How do you cover an oily patch of protein when its rim is crowded with charges? That is the problem at this site on 40S ribosomal protein S12 from Oxymonadida. Its helices present leucine, valine, cysteine and tyrosine side chains alongside lysines, arginines and an aspartate. A binder has to bury the nonpolar surface while leaving each charged group either a partner or access to water.

The target sequence is: MTADPIAQVEVPAQPPLTLEGALQSILRSALVHGKLHRGVREVCKALDKGRLTLCVLASSCDEQSYVKLVEALCKQRNVPILRVESGQDLGQWVGLCKIDKDGKARKIVNCSVAGITDVGIDKESYKFISEYLNKSNN

The starting design, a 72-residue minibinder, is: NNSKRARIKILLEELAEMIKNDENASEEDEKIIKKIIRLFKNGASEEEIKKEFKKLSSKYEEFLEIFEIFIQ

All structures and changes in binding described here are a computer model's predictions, not measurements.

The binder starts out with two helices against the target. On helix 1, Arg7 forms a salt bridge with the target's Asp48, while Ile10, Leu11, Glu14 and Met18 lie along the target's stretch from Ser65 to Gln76. Helix 4 contributes Glu62, Phe63, Ile66, Ile69 and Phe70. A script picks each edit and applies it to the incumbent, the best design so far. An edit is carried forward only if its candidate ranks better.

## Candidate 1: position 14

The edit p.Glu14Val, in helix 1, ranks about level with the starting design. Valine rests against the target's Lys68 and Leu69, as glutamate does. Elsewhere, the binder's Glu17 gains a salt bridge to that lysine, while its Phe63 loses touch with the leucine. These shifts may offset each other, and the edit is dropped.

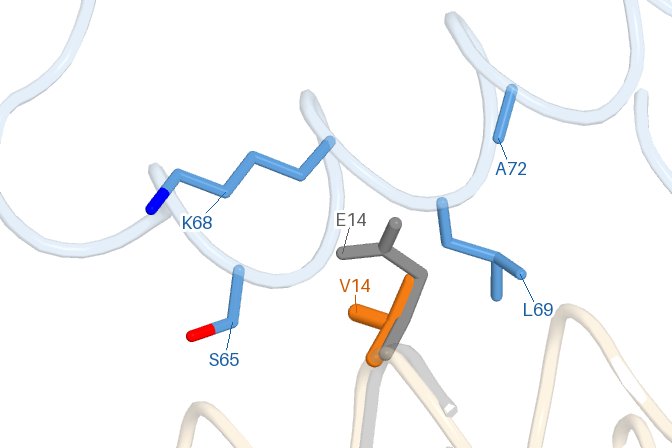
The edit p.Glu14Val, with the old side chain in gray, the new one in orange, and target Ser65, Lys68, Leu69 and Ala72 in blue. Dashes in these pictures mark polar contacts in a single prediction; the discussion ignores those that don't recur across predictions.

## Candidate 2: position 66

In helix 4, p.Ile66Tyr ranks far worse. The original isoleucine sits against the target's Cys44, but with tyrosine the binder cannot be placed reliably. A long aromatic side chain may not fit here, although there are no trustworthy new contacts to confirm that.

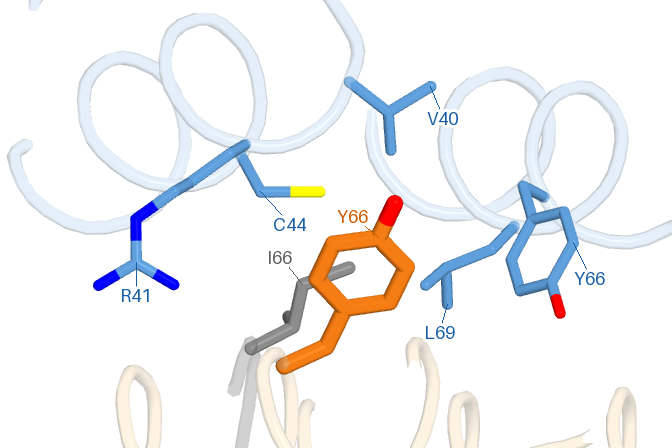
The binder's p.Ile66Tyr beside target Val40, Arg41, Cys44, Tyr66 and Leu69.

## Candidate 3: position 7

With p.Arg7Trp in helix 1, the design ranks worse. Arginine pairs with the target's Asp48 and leans on its Leu73, though it also lies near the positive charge of target Arg77. The tryptophan version has no dependable predicted arrangement. Losing the salt bridge plausibly costs more than relieving the repulsion saves.

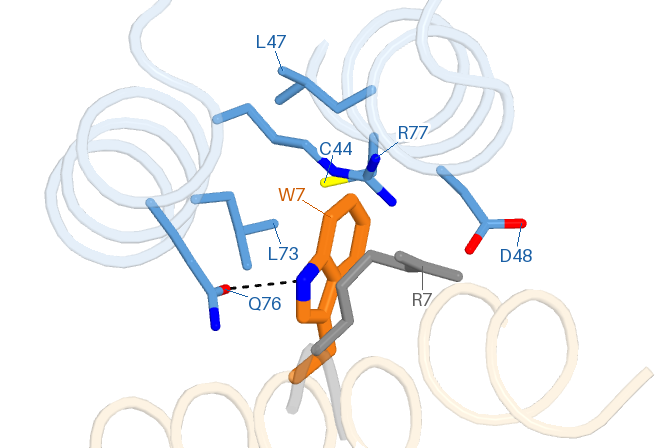
A close view of p.Arg7Trp with target Cys44, Leu47, Asp48, Leu73, Gln76 and Arg77.

## Candidate 4: position 69

The helix 4 edit p.Ile69Tyr ranks far worse than the incumbent. Isoleucine lies against the target's Arg41 and Lys45, two long side chains with positive tips. With tyrosine, the model is unsure where the binder sits, perhaps because the ring is too bulky for this part of the rim.

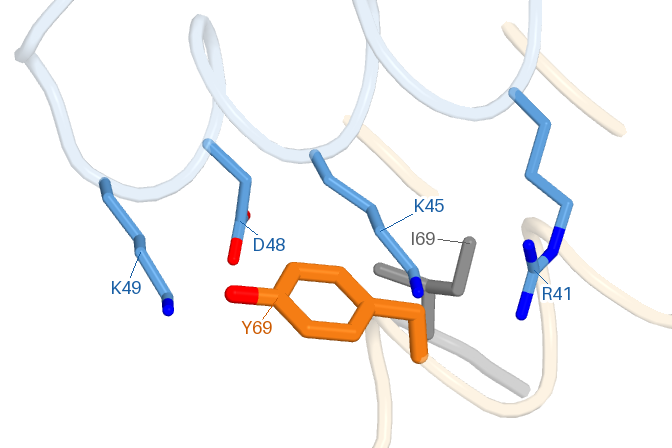
The site of p.Ile69Tyr, with target Arg41, Lys45, Asp48 and Lys49.

## Candidate 5: position 2

At the start of helix 1, p.Asn2Trp leaves the ranking essentially unchanged. Asparagine only grazes the target's Gln76 and Arg77, whereas tryptophan settles against both and reaches target Leu47 and Leu73 too. The binder's Ile69 also picks up target Asp48, and its Arg7 is no longer close to target Arg77. The contacts do not explain why all this brings no benefit. Asparagine stays.

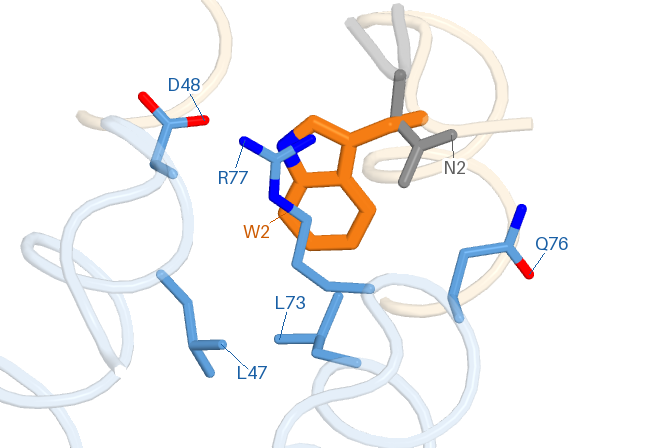
The edit p.Asn2Trp alongside target Leu47, Asp48, Leu73, Gln76 and Arg77.

## Candidate 6: position 10

Shortening a helix 1 side chain by one carbon, p.Ile10Val ranks worse. Isoleucine fits against the target's Ala72, Leu73 and Gln76, while valine merely brushes those residues and target Leu69. The binder's Ile66 gains a contact with target Val40, but that apparently cannot make up for the lost reach.

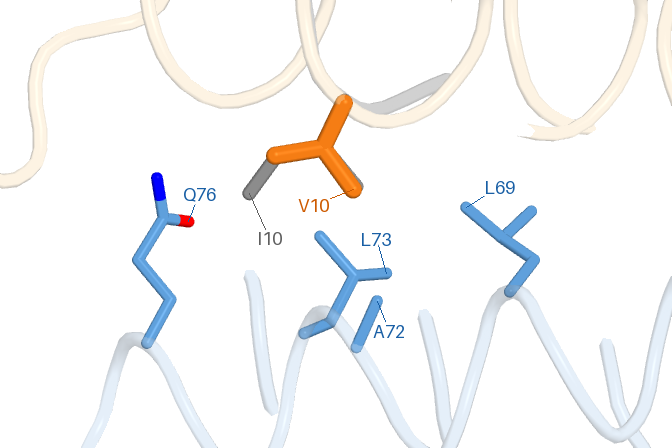
A view of p.Ile10Val with target Leu69, Ala72, Leu73 and Gln76.

## Candidate 7: position 2

The candidate carrying p.Asn2Gln roughly ties with the incumbent. Asparagine's faint contact with the target's Gln76 and Arg77 gives way to no lasting contact at all, which suggests that it contributes little in the first place.

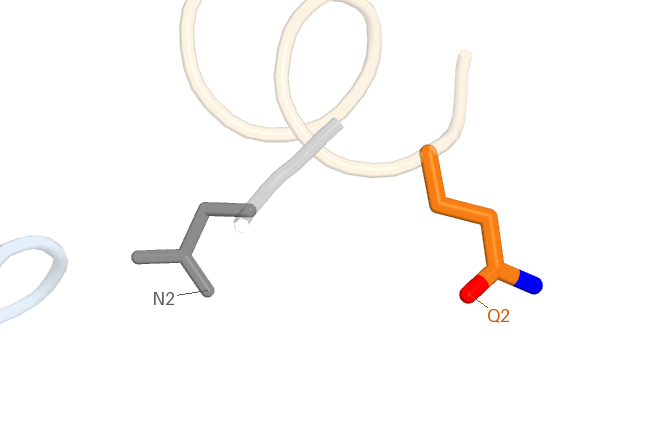
The edit p.Asn2Gln, with the old binder overlaid on the new pose and no target residue near enough to draw.

## Candidate 8: position 58

A loop edit, p.Ser58Pro, makes no real difference to the ranking. Neither serine nor proline keeps in touch with the target. Proline restricts the backbone, and this loop seems to accept that without profiting from it.

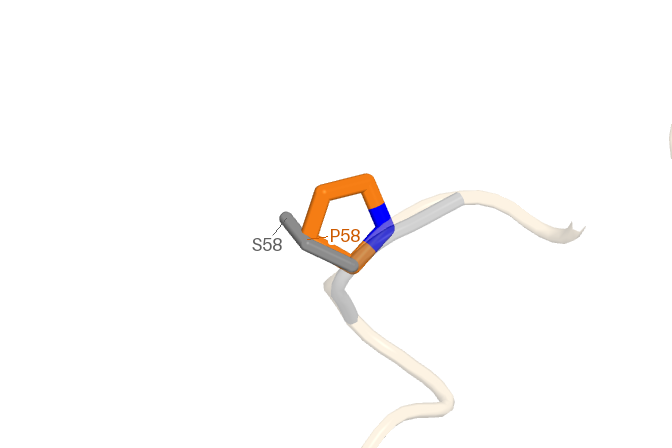
The site of p.Ser58Pro, with no target residue close enough to show.

## Candidate 9: position 2

Back in helix 1, p.Asn2Pro ranks about the same. Proline gives up asparagine's light touch on the target's Gln76 and Arg77 and makes no consistent contact of its own. It is often tolerated in the first turn of a helix, which may apply here. The starting design remains the incumbent.

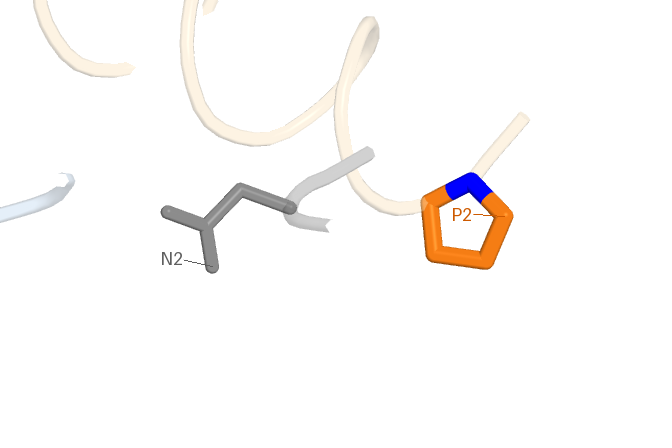
The edit p.Asn2Pro, with the old binder superimposed on the new pose and no target residue within drawing range.

## Candidate 10: position 63

In helix 4, p.Phe63Trp ranks better and gives a new incumbent. Phenylalanine contacts the target's Tyr66 and Leu69. Tryptophan keeps both, extends to target Ser65 and forms a hydrogen bond to the tyrosine. The binder's Ile66 also gains a contact with target Val40. The likely advantage is that the indole ring offers both a broader nonpolar face and an NH donor, a good match for a partly polar aromatic neighbour.

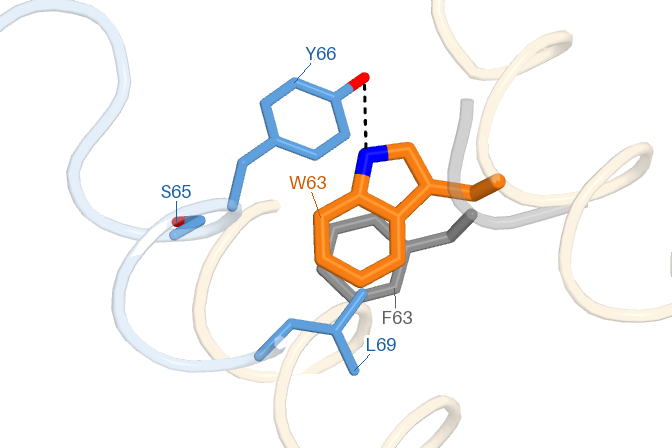
The edit p.Phe63Trp next to target Ser65, Tyr66 and Leu69.

## Candidate 11: position 66

Made on the Trp63 incumbent, p.Ile66Glu ranks far worse. Isoleucine now covers the target's Val40 and Cys44, whereas the glutamate version yields no convincing placement. Glutamate has a different shape and a charge that is costly to take out of water, and either could spoil the fit to this nonpolar spot.

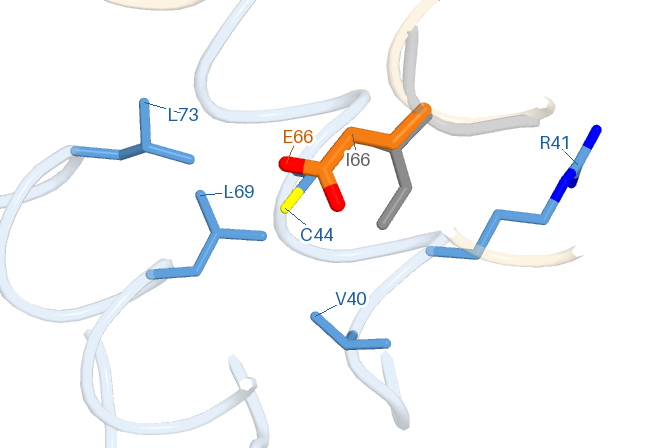
The p.Ile66Glu variant laid onto the earlier design's pose, with target Val40, Arg41, Cys44, Leu69 and Leu73.

## Candidate 12: position 3

The design ranks worse with p.Ser3Leu, near the start of helix 1. Serine skims the target's Gln76, and leucine skims its Arg77 instead. Such faint contacts explain little, but a greasy side chain with almost nothing to bury may be ill suited to this polar edge.

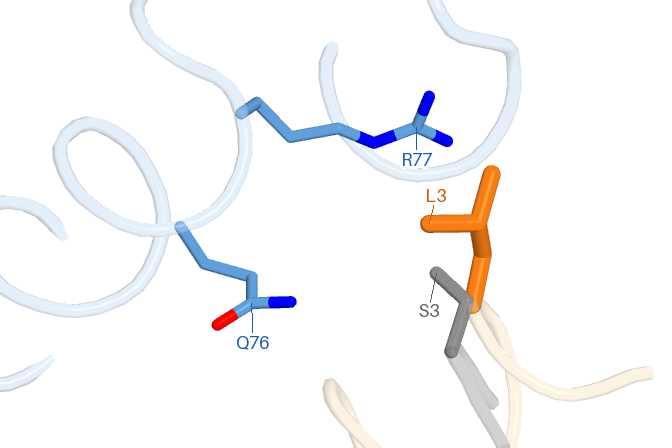
A close view of p.Ser3Leu with target Gln76 and Arg77.

## Candidate 13: position 72

At the binder's C terminus, p.Gln72Phe ranks far worse. Glutamine has no persistent contact with the target, yet phenylalanine leaves the predicted complex uncertain. The contacts offer no explanation for so large a drop.

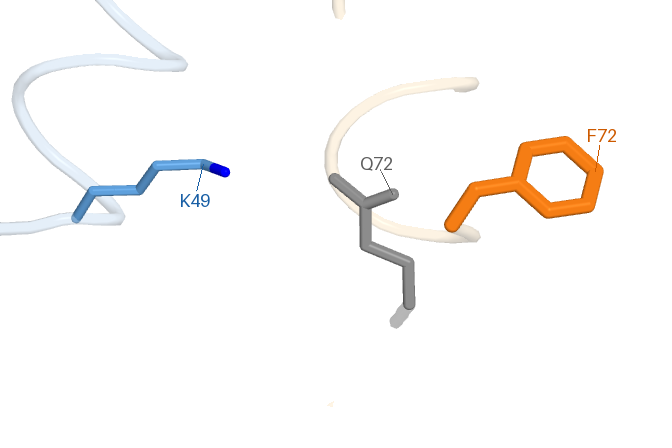
The edit p.Gln72Phe, shown with target Lys49.

## Candidate 14: position 18

The helix 1 edit p.Met18Gln ranks worse. Like methionine, glutamine rests on the target's Ser65, and it adds a hydrogen bond there. Packing shifts elsewhere: the binder's Ile66 gains target Tyr66 and Leu69, while its Leu11 loses that same leucine. The new hydrogen bond may not repay the cost of pulling an amide from water and disturbing the helix 1 packing.

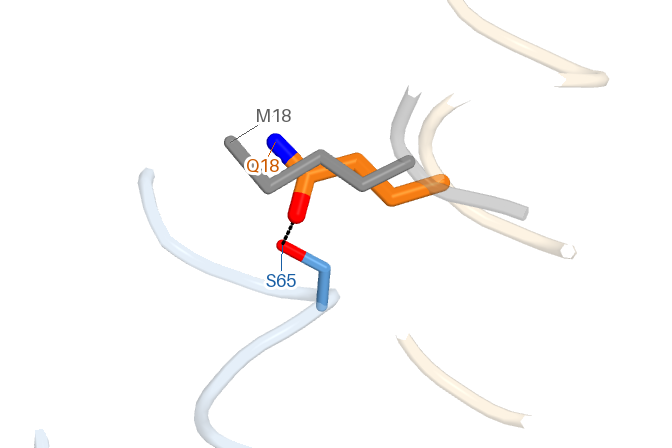
The site of p.Met18Gln beside target Ser65.

## Candidate 15: position 10

Tried again, now with Trp63 in place, p.Ile10Val ranks worse. In this incumbent, isoleucine contacts the target's Ala72 and Leu73, and valine retains only the alanine. The binder's Leu11 also loses target Leu69, although the backbone of its Ala6 gains a hydrogen bond to target Gln76. The same result in two backgrounds strengthens the case that isoleucine's extra carbon matters.

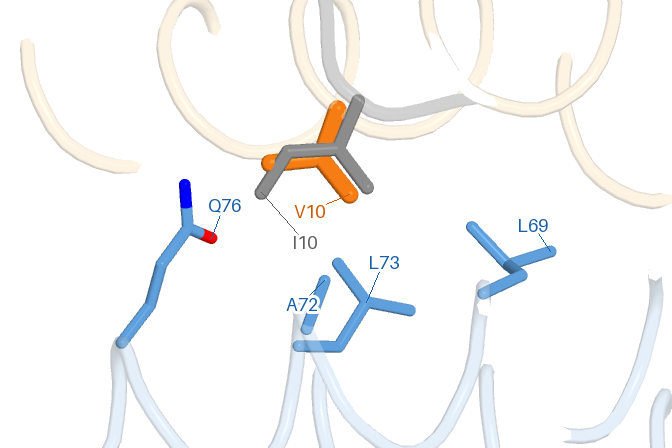
The edit p.Ile10Val among target Leu69, Ala72, Leu73 and Gln76.

## Candidate 16: position 3

With p.Ser3Glu, the candidate ranks better and takes over as incumbent. Serine hardly reaches the target's Gln76, but the longer glutamate forms a hydrogen bond to it. A negative charge may also suit the neighbouring target Arg77. Given leucine's result, the benefit probably comes from polar chemistry as well as length.

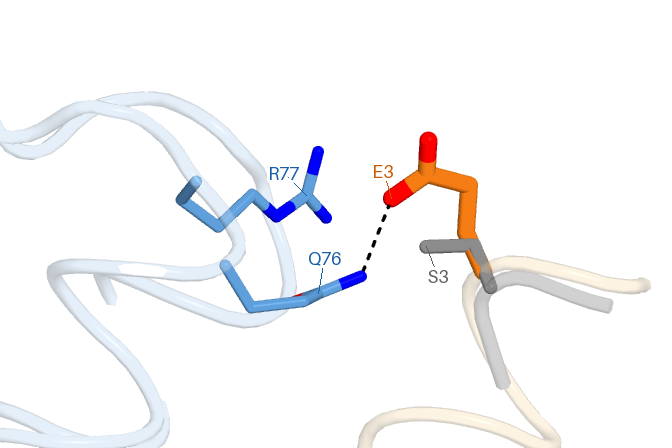
A view of p.Ser3Glu with target Gln76 and Arg77.

## Candidate 17: position 66

On the incumbent carrying Glu3 and Trp63, p.Ile66Leu ranks far worse. Leucine keeps isoleucine's contact with the target's Cys44 but loses its Val40. The binder's Ile69 trades target Asp48 for Arg41, and its Ala6 parts from target Gln76. Leucine and isoleucine are isomers that branch at different carbons, so this position appears to depend on precise shape as well as hydrophobicity.

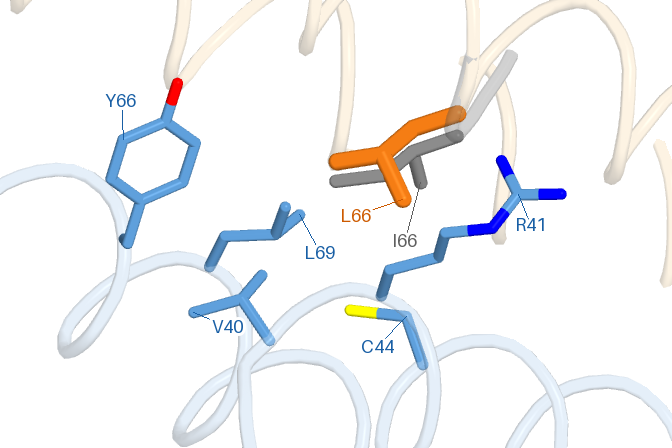
The binder's p.Ile66Leu with target Val40, Arg41, Cys44, Tyr66 and Leu69.

## Candidate 18: position 69

The edit p.Ile69Asp, in helix 4, ranks better and is kept. In the incumbent, isoleucine lies against the target's Lys45 and Asp48. Aspartate stays against the lysine and forms a salt bridge with target Arg41, which the binder's Glu65 now contacts too. The binder's Arg7 adds a hydrogen bond to the backbone of target Asp48 and a contact with target Gln76, while its Ala6 loses that glutamine. A compact acid seems to complement this positive rim better than either isoleucine or the bulky tyrosine.

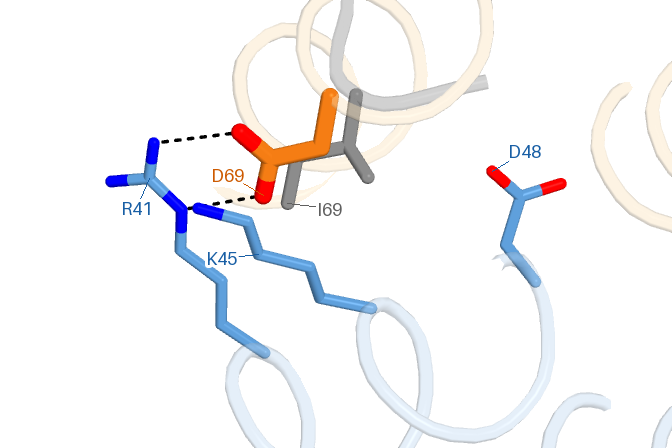
The edit p.Ile69Asp alongside target Arg41, Lys45 and Asp48.

## What this target asks of a binder

The best design overall carries p.Ser3Glu/p.Phe63Trp/p.Ile69Asp. It ranks far better than the start, and its interface is predicted with confidence.

Its sequence is: NNEKRARIKILLEELAEMIKNDENASEEDEKIIKKIIRLFKNGASEEEIKKEFKKLSSKYEEWLEIFEDFIQ

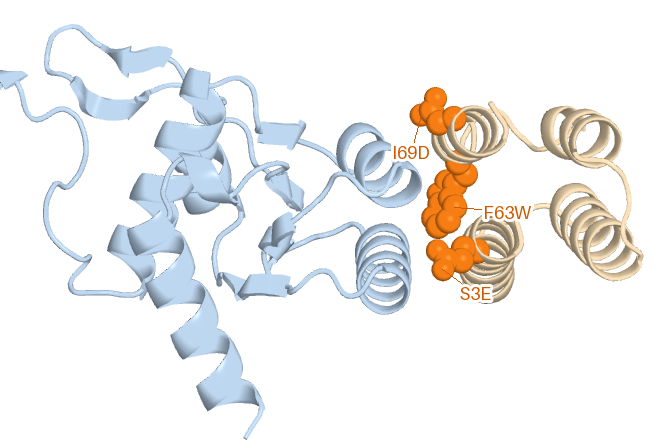
The whole final complex, with the target in pale blue, the binder in pale orange and side chains that differ from the start as orange spheres.

The predictions favor a closely fitted nonpolar centre. On the binder, that means isoleucine at position 66 against target Cys44, isoleucine at 10 to reach target Ala72 and Leu73, and tryptophan at 63 to combine packing with a hydrogen bond to target Tyr66. Methionine is preferred to glutamine at 18. The binder's Leu11 and Phe70 complete this surface, and its Glu62 also hydrogen bonds to the target tyrosine, though no candidate tests these three.

Around the rim, the predictions favor complementary charges. In the final model, the binder's Arg7 pairs with target Asp48, its Glu3 with target Arg77, and its Asp69 and Glu65 with target Arg41. Binder positions 2, 14 and 58 are indifferent to the edits tried.

For predicted binding, the things to avoid are tyrosine, glutamate or even leucine at binder position 66, a shorter side chain at 10, leucine at 3, and the large aromatics tried at 7, 69 and 72. Added contact alone is no guarantee of progress: the model prefers side chains that match the shape of the oily patch and answer the charges around it.